# Design review of a nanobody against a sigma factor 70 region 4 protein

The target was the RNA polymerase sigma factor 70 region 4 type 2 domain-containing protein from Chloroflexota.

Target sequence: MVERVRDYFILIGHAWICPDCRQRLLAEPETIIVGHKLSDEERACILVLTDESFGTMMTLATATGITVEDVHMAVDHPRSRLRHLGVYRRR

Starting nanobody, numbered sequentially along the chain: QWQLVESGGGLVQAGGSLRLSCTASGFTFSIYMMGWYRQTAGNEREWVAFINPEGGYNYADSVKGRFTISRDNAKNTVYLQMNSLKPEDTAVYYCAALGIGRLPRSWGQGTPVTVSS

Predicted structure:
């Protein structure tokens, strides 16, 4: 079974490690999340994130409804580290 | 042991209002995102609203503008103010302490809401 959580985690993890993708996510979240398998709830959560949400891993965990351990796992996951989010081009 | 107790459901006419409460015990309420869900017979549980500890909240499209979620960390309680109720809001309402994108850590027993036309 493909877990819906995994795309959500991958999106969060990459946004933590990549400033360009994070800024795009915060500025135009609808464009970034296209093509990711997200529930209505997951999408709704991403739409309310701010710069403050990315202040610390603890803040990101509480803003996204996951644990700090989940944030660590997401950041270290190869899929988060190897792929830019949707609309960003390699530069 | 984590416990969540919903209250405030009942029978109400369309256009009316109800305020649901959910009181938590057995865990550190203030650090968890809390959510409301609802379920009709024969259907999967539908997300309604969440509120995170940072003050962020959002709603399902079907209830935006009519429902308001809030929390009181001092009382370990999350609320759902439901205004302009419609018959399609009829469901059993559940609160949960969430991990978004995974199964909730705990569910309440539910509080039934019936909206008559």
């Amino acid at each position: 079974m493909v877990e819906r959580v995994r795309d959500y985690f991958i999106l969060i993890g990459h946004a933590w490690i990549c400033p360009d993708c994070r800024q795009r996510l915060l500025a135009e979240p609808e464009t970034i999340i296209v093509g990711h398998k997200l529930s209505d709830e997951e999408r709704a959560c991403i739409l309310v994130l701010t710069d403050e949400s990315f202040g610390t891993m603890m803040t990101l965990a509480t803003a996204t409804g996951i644990t700090v351990e989940d944030v660590h796992m997401a950041v270290d996951h190869p899929r988060s580290r190897l792929r830019h989010l949707g609309v960003y081009r390699r530069r | 042991q984590w416990q969540l107790v919903e209250s405030g459901g009942g029978l109400v006419q369309a256009g009316g209002s109800l305020r649901l409460s959910c009181t938590a015990s057995g865990f550190t309420f203030s650090i968890y995102m809390m959510g409301w869900y609802r379920q009709t017979a024969g259907n999967e549980r539908e997300w309604v609203a969440f509120i995170n500890p940072e003050g962020g909240y959002n709603y399902a499209d079907s209830v935006k503008g009519r429902f308001t979620i809030s929390r009181d960390n001092a009382k370990n309680t999350v609320y759902l103010q439901m205004n302009s109720l419609k018959p399609e809001d009829t469901a059993v309402y559940y609160c949960a302490a969430l991990g978004i994108g995974r199964l909730p850590r705990s569910w309440g027993q539910g509080t039934p809401v019936t909206v008559s036309s």

All structures and binding effects here are model predictions, and experiments might show otherwise.

1. G99N, in CDR3, raised the predicted affinity over the starting design. Glycine had only grazed target G65, whereas asparagine also reached lightly toward target I66, T67 and D70. A small polar side chain may suit the edge of this target loop, though no firm contact explained the gain. The change was carried forward.

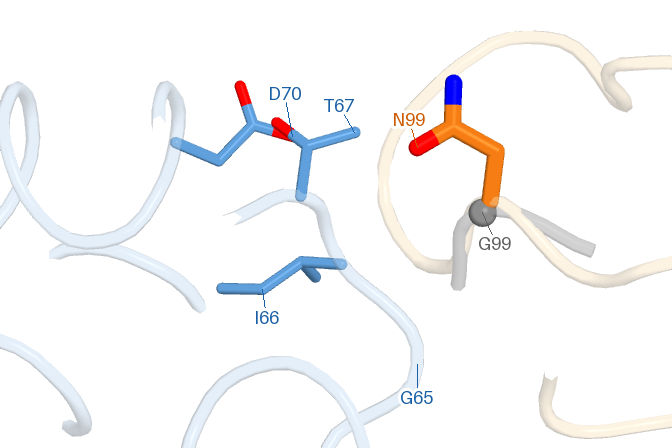
G99N beside target G65, I66, T67 and D70, with the old side chain gray, the new one orange and target residues blue. The close-ups each come from a single predicted structure, whose polar contacts are dashed; some don't hold up in repeat predictions, and the text doesn't count them.

2. With M33H in CDR1 and E54L and Y57V in CDR2, the binder was predicted to bind far less tightly than the best design so far. M33 had rested on target T64 and G65, E54 on target T59 and A63, and Y57 had brushed target V48. The variant could not be placed reliably. Trading flexible methionine for a rigid, polar ring may have hurt, but the three effects were not separable.

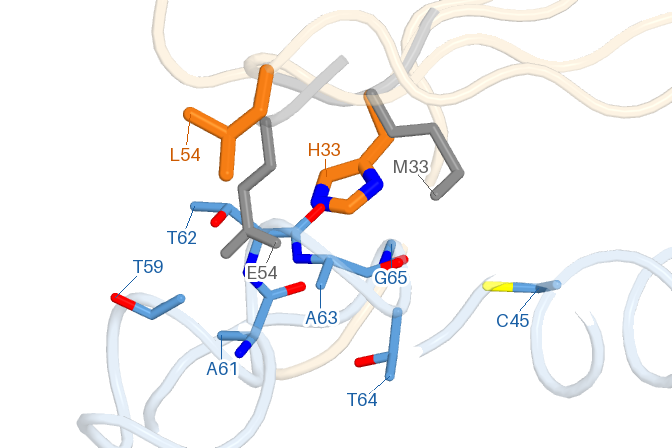
M33H and E54L laid onto the earlier design's pose, near target T59, A63, T64 and G65.

3. R102L, in CDR3, gave what was expected to be a far worse binder. Arginine had lain against target F9 and formed a salt bridge with target D70. With leucine, no dependable binding arrangement emerged. Leucine is shorter and uncharged, so the site probably needed arginine's reach, its charge or both.

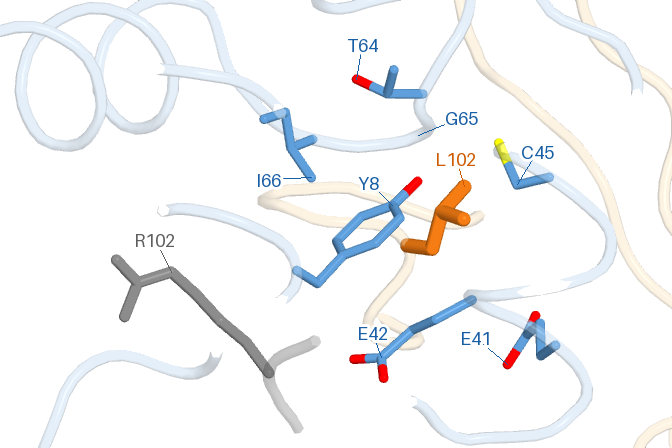
R102L laid onto the earlier design's pose, with target Y8, E41, E42 and G65.

4. When F50M was introduced in CDR2, the modelled complex was weaker. The phenyl ring had covered A44, C45 and V48 along a target helix. Methionine kept only target C45, which binder M33 now also met. This nonpolar patch seemed to prefer a broad ring to a thin, flexible chain.

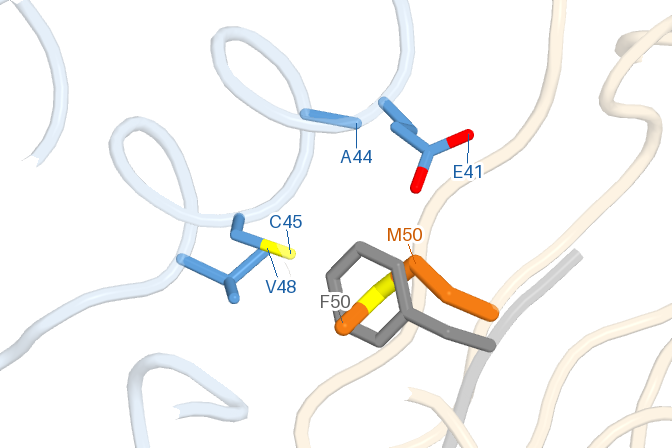
F50M beside target E41, A44, C45 and V48.

5. Carrying N52W in CDR2 and G101K in CDR3, the binder was predicted to engage the target far less readily. N52 had hydrogen-bonded to the backbone of target A63, and G101 had sat just within reach of target R6, F9 and E42. No trustworthy complex was obtained. Both changes added bulk, so crowding at either site was plausible.

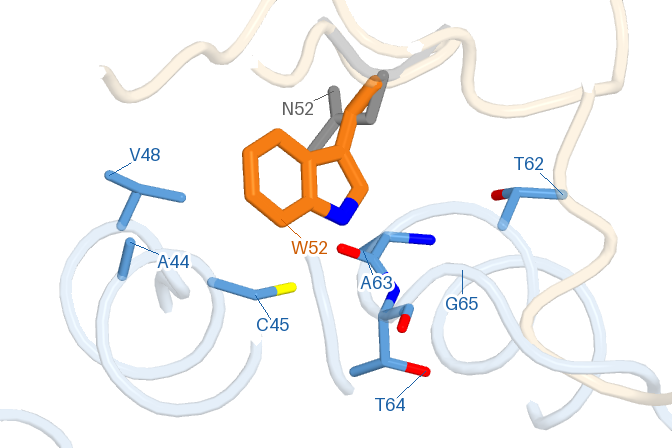
N52W laid onto the earlier design's pose, near target V48, T62, A63 and T64.

6. The CDR3 pair N99V and R102Q lowered the predicted affinity. V99 kept only a faint contact with target G65. Q102 gave up the packing on target F9 and the salt bridge to target D70, and found no stable partner. Since glutamine is polar but neutral, lost charge was a likely cause, though N99V could have contributed.

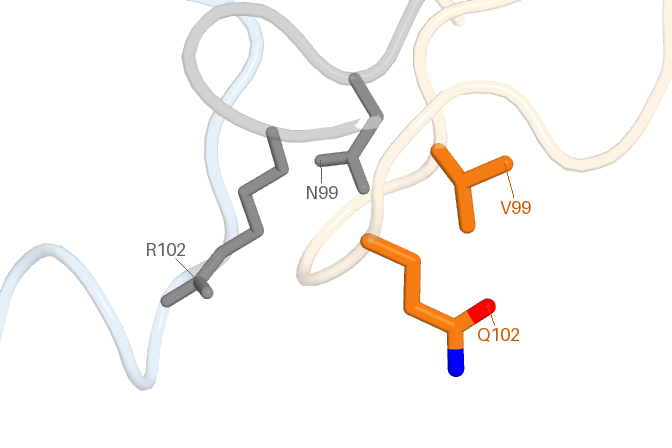
R102Q and N99V, with the old binder laid onto the new pose.

7. With I31S in CDR1 and F50L and Y57L in CDR2, the binder appeared in the model to bind less tightly. Binder positions 31 and 57 stayed marginal, near target T62 and V48 respectively. L50 held target A44 and C45 and added E41, but lost V48. Methionine had missed that same residue, hinting that the ring mattered here too.

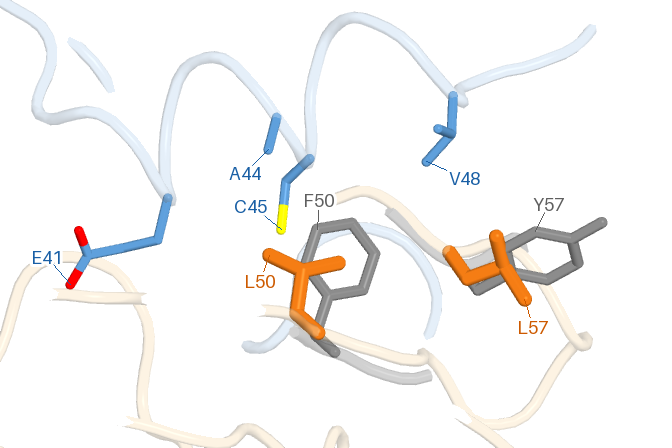
F50L and Y57L beside target E41, A44, C45 and V48.

8. E54T in CDR2 and L98I in CDR3 made a binder that was predicted to be better. Glutamate had pressed against target T59 and A63, while threonine only skimmed those two and target T62. I98, like leucine, hardly met target E41 and G65. The contacts did not explain the gain, although removing a partly buried charge might have helped. Both changes were carried forward.

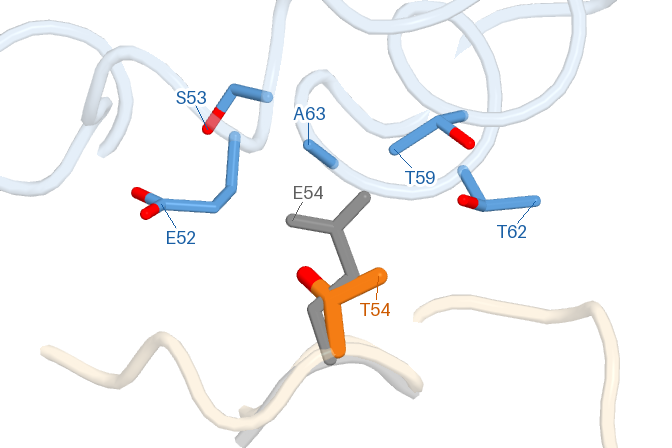
E54T beside target T59, T62 and A63.

9. When I31S, P53S and G101E were introduced, one in each CDR, the computed complex was far weaker and its geometry uncertain. P53 had leaned on target T62, which I31 only brushed, and G101 had lain near target R6, F9 and E42. A glutamate there might crowd the site or repel target E42, and losing proline might loosen CDR2.

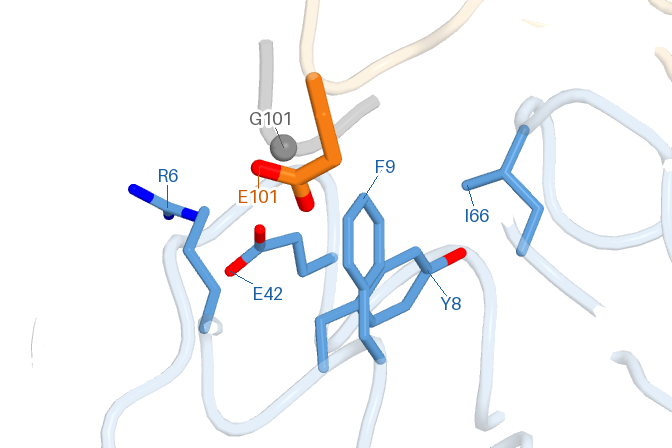
G101E among target R6, Y8, F9, E42 and I66.

10. Bearing I31N, F50L and the CDR3 change I100V, the binder was expected to bind far less readily. N31 remained peripheral, L50 again missed target V48, and V100 lost target E41 and C45 while keeping its backbone hydrogen bond with target G65. Binder N52 also let go of target A63, and binder N58 of target V48. Shrinking two nonpolar side chains at once may have unsettled their neighbours.

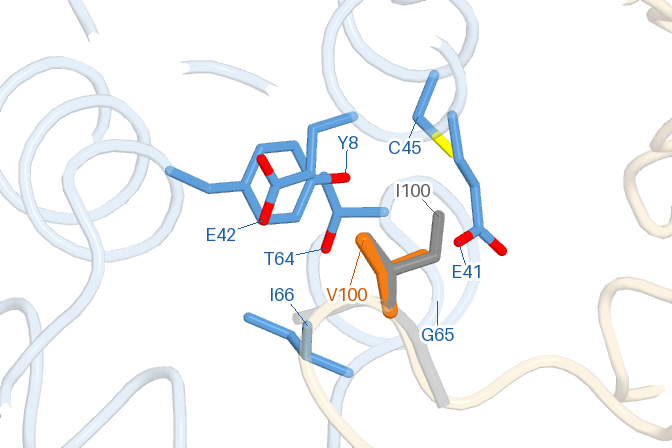
I100V beside target Y8, E41, E42, C45 and G65.

11. Y57F and N58I, both in CDR2, sent the predicted affinity sharply down. Y57 had hardly touched the target, but N58 had hydrogen-bonded to the backbone of target A44 and rested against target A44 and V48. The variant had no reliable placement. An isoleucine side chain cannot form that bond, making N58I the likelier cause.

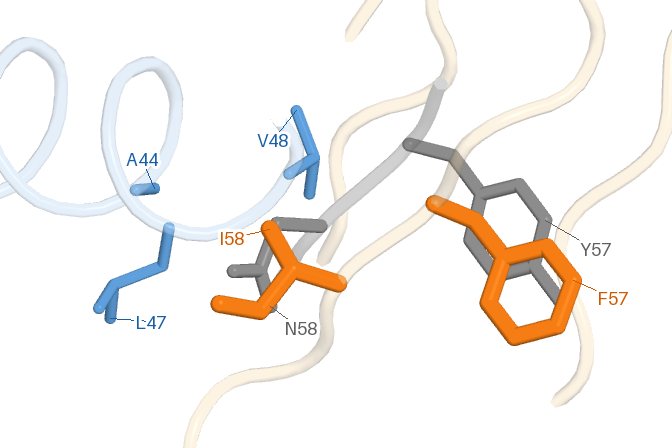
N58I and Y57F beside target A44, L47 and V48.

12. With N58V in CDR2 and I100L and L103G in CDR3, the modelled binder held the target far less tightly. V58 lost the hydrogen bond to target A44 and lay against target L47 and V48. L100 lost its packing and backbone bond with target G65, while binder position 103 had no lasting contact before or after. Binder M33 moved from target T64 and G65 to C45, and binder W47 left target D40. The losses suggested a shifted interface, without singling out one change.

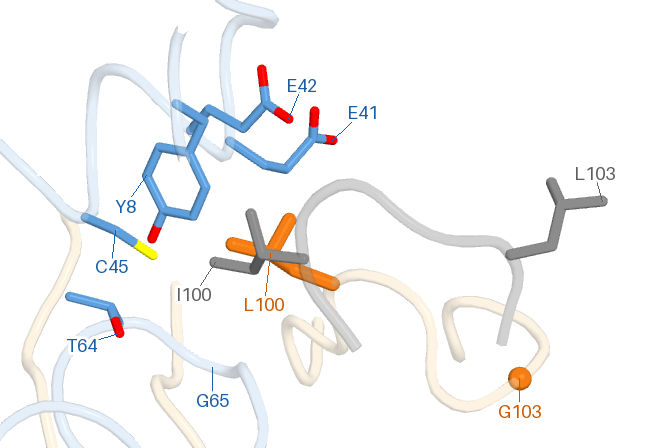
I100L and L103G, with target Y8, E41, E42, C45 and G65.

13. G101A, in CDR3, was predicted to make a far worse binder. Glycine had only grazed target R6, F9 and E42, and alanine settled against F9, so the contacts alone did not explain the loss. The loop may have needed a backbone shape or a close approach that glycine allows most easily.

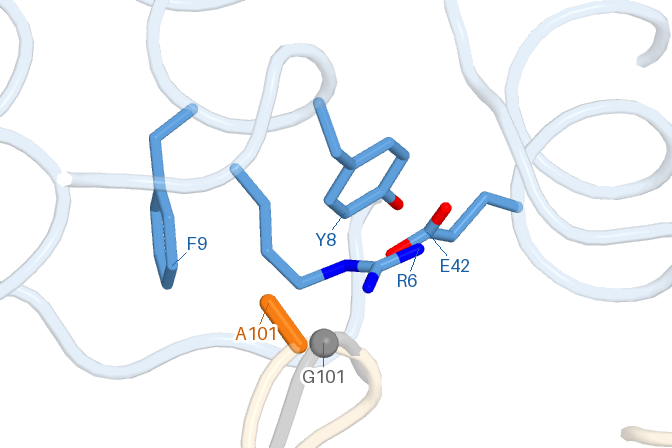
G101A beside target R6, Y8, F9 and E42.

14. When I98N, I100L and P104S were introduced in CDR3, the predicted complex was tighter. Where I98 had been marginal, N98 sat against target G65 and hydrogen-bonded to the backbone of target I66. L100 gave up packing on target C45 and G65, but kept its backbone bond with G65 and added one to target R6. Binder position 104 still had no stable contact. Nearby, the backbone of binder G101 gained hydrogen bonds to target R6 and G65, and binder R102 reached target M73. CDR3 seemed better seated as a whole, although no single change could be credited. All three were carried forward.

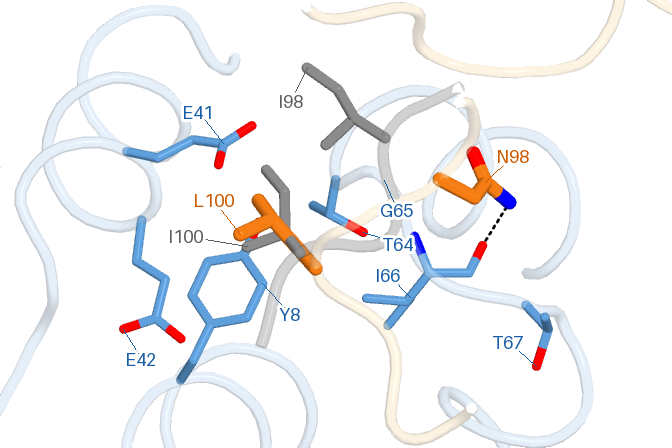
I100L and I98N beside target Y8, E41, E42, G65 and I66.

15. Given G101L, the binder was computed to bind far less readily than the best design so far. Leucine contacted target F9, I66 and D70 but forfeited glycine's backbone bonds to target R6 and G65. Binder N98 left target G65 and I66 for a hydrogen bond to target E41, and binder L100 lost target E42. Neither the added packing nor a new salt bridge from binder R105 to target E41 appeared to repay the broken bonds.

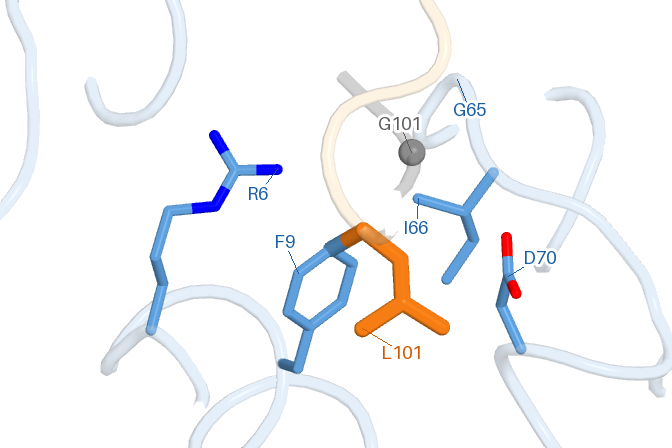
G101L among target R6, F9, G65, I66 and D70.

16. T54V and G101K brought a large drop in predicted affinity. V54 exchanged light contacts with target T59 and T62 for packing on target A63. K101 retained both backbone bonds and added a salt bridge to target D70. Binder L100 and L103 also gained contacts, but in the framework Y37 lost its packing on target E41, and W47 on target D40 and E41. Accommodating lysine may have tilted the framework away, though T54V was not ruled out.

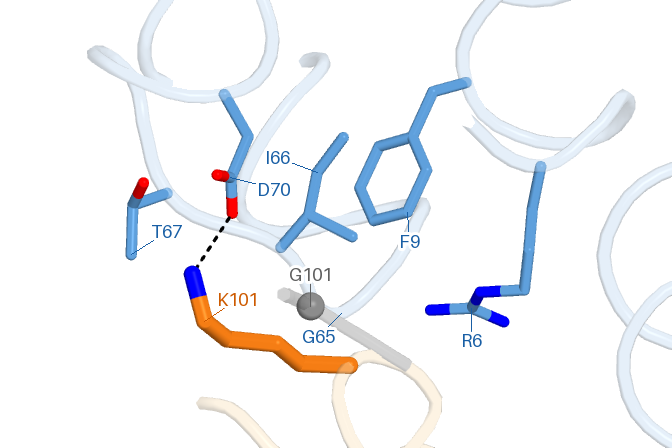
G101K among target R6, F9, G65 and D70.

17. With M33P in CDR1 and G56R and Y57T in CDR2, the binder was predicted to bind far less tightly. M33 had covered target T64 and G65, while G56 and Y57 had skirted target V48. No convincing complex remained to inspect. Proline restricts the backbone and lacks methionine's reach, and replacing glycine could have strained CDR2.

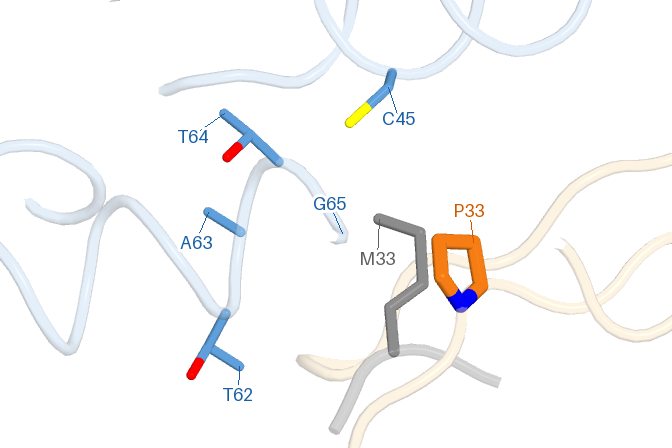
M33P beside target C45, A63, T64 and G65.

The best design overall was variant 14, whose predicted binding was far better than that of the starting design and whose interface was modelled with confidence. Relative to the start, it carried E54T, L98N (by way of isoleucine), G99N, I100L and P104S.

Final sequence: QWQLVESGGGLVQAGGSLRLSCTASGFTFSIYMMGWYRQTAGNEREWVAFINPTGGYNYADSVKGRFTISRDNAKNTVYLQMNSLKPEDTAVYYCAANNLGRLSRSWGQGTPVTVSS

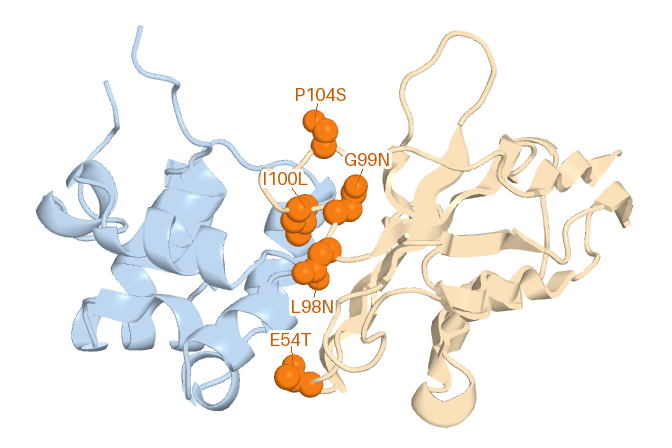
The whole final complex, with the target pale blue, the binder pale orange and side chains that differ from the start as orange spheres.

The predictions favored a CDR3 whose backbone could hydrogen-bond to target R6 and G65. In the binder, that went with asparagines at 98 and 99, a large aliphatic residue at 100 against target Y8, E41 and E42, glycine at 101, and arginine at 102 for target F9 and D70. Along the target helix from D40 to V48, they favored the ring of binder F50 and the amide of N58, supported by framework Y37 and W47, which were never varied. Binder M33, N52 and P53 supplied nonpolar packing and a hydrogen bond along target T62 to G65, with a small, neutral threonine beside them at 54.

The predictions argued against any side chain at binder position 101, a neutral residue at 102, or an aliphatic replacement at 50. Less directly, they also disfavored replacing M33 or the amides at 52 and 58. New contacts were a poor guide whenever they came at the cost of backbone hydrogen bonds or framework packing.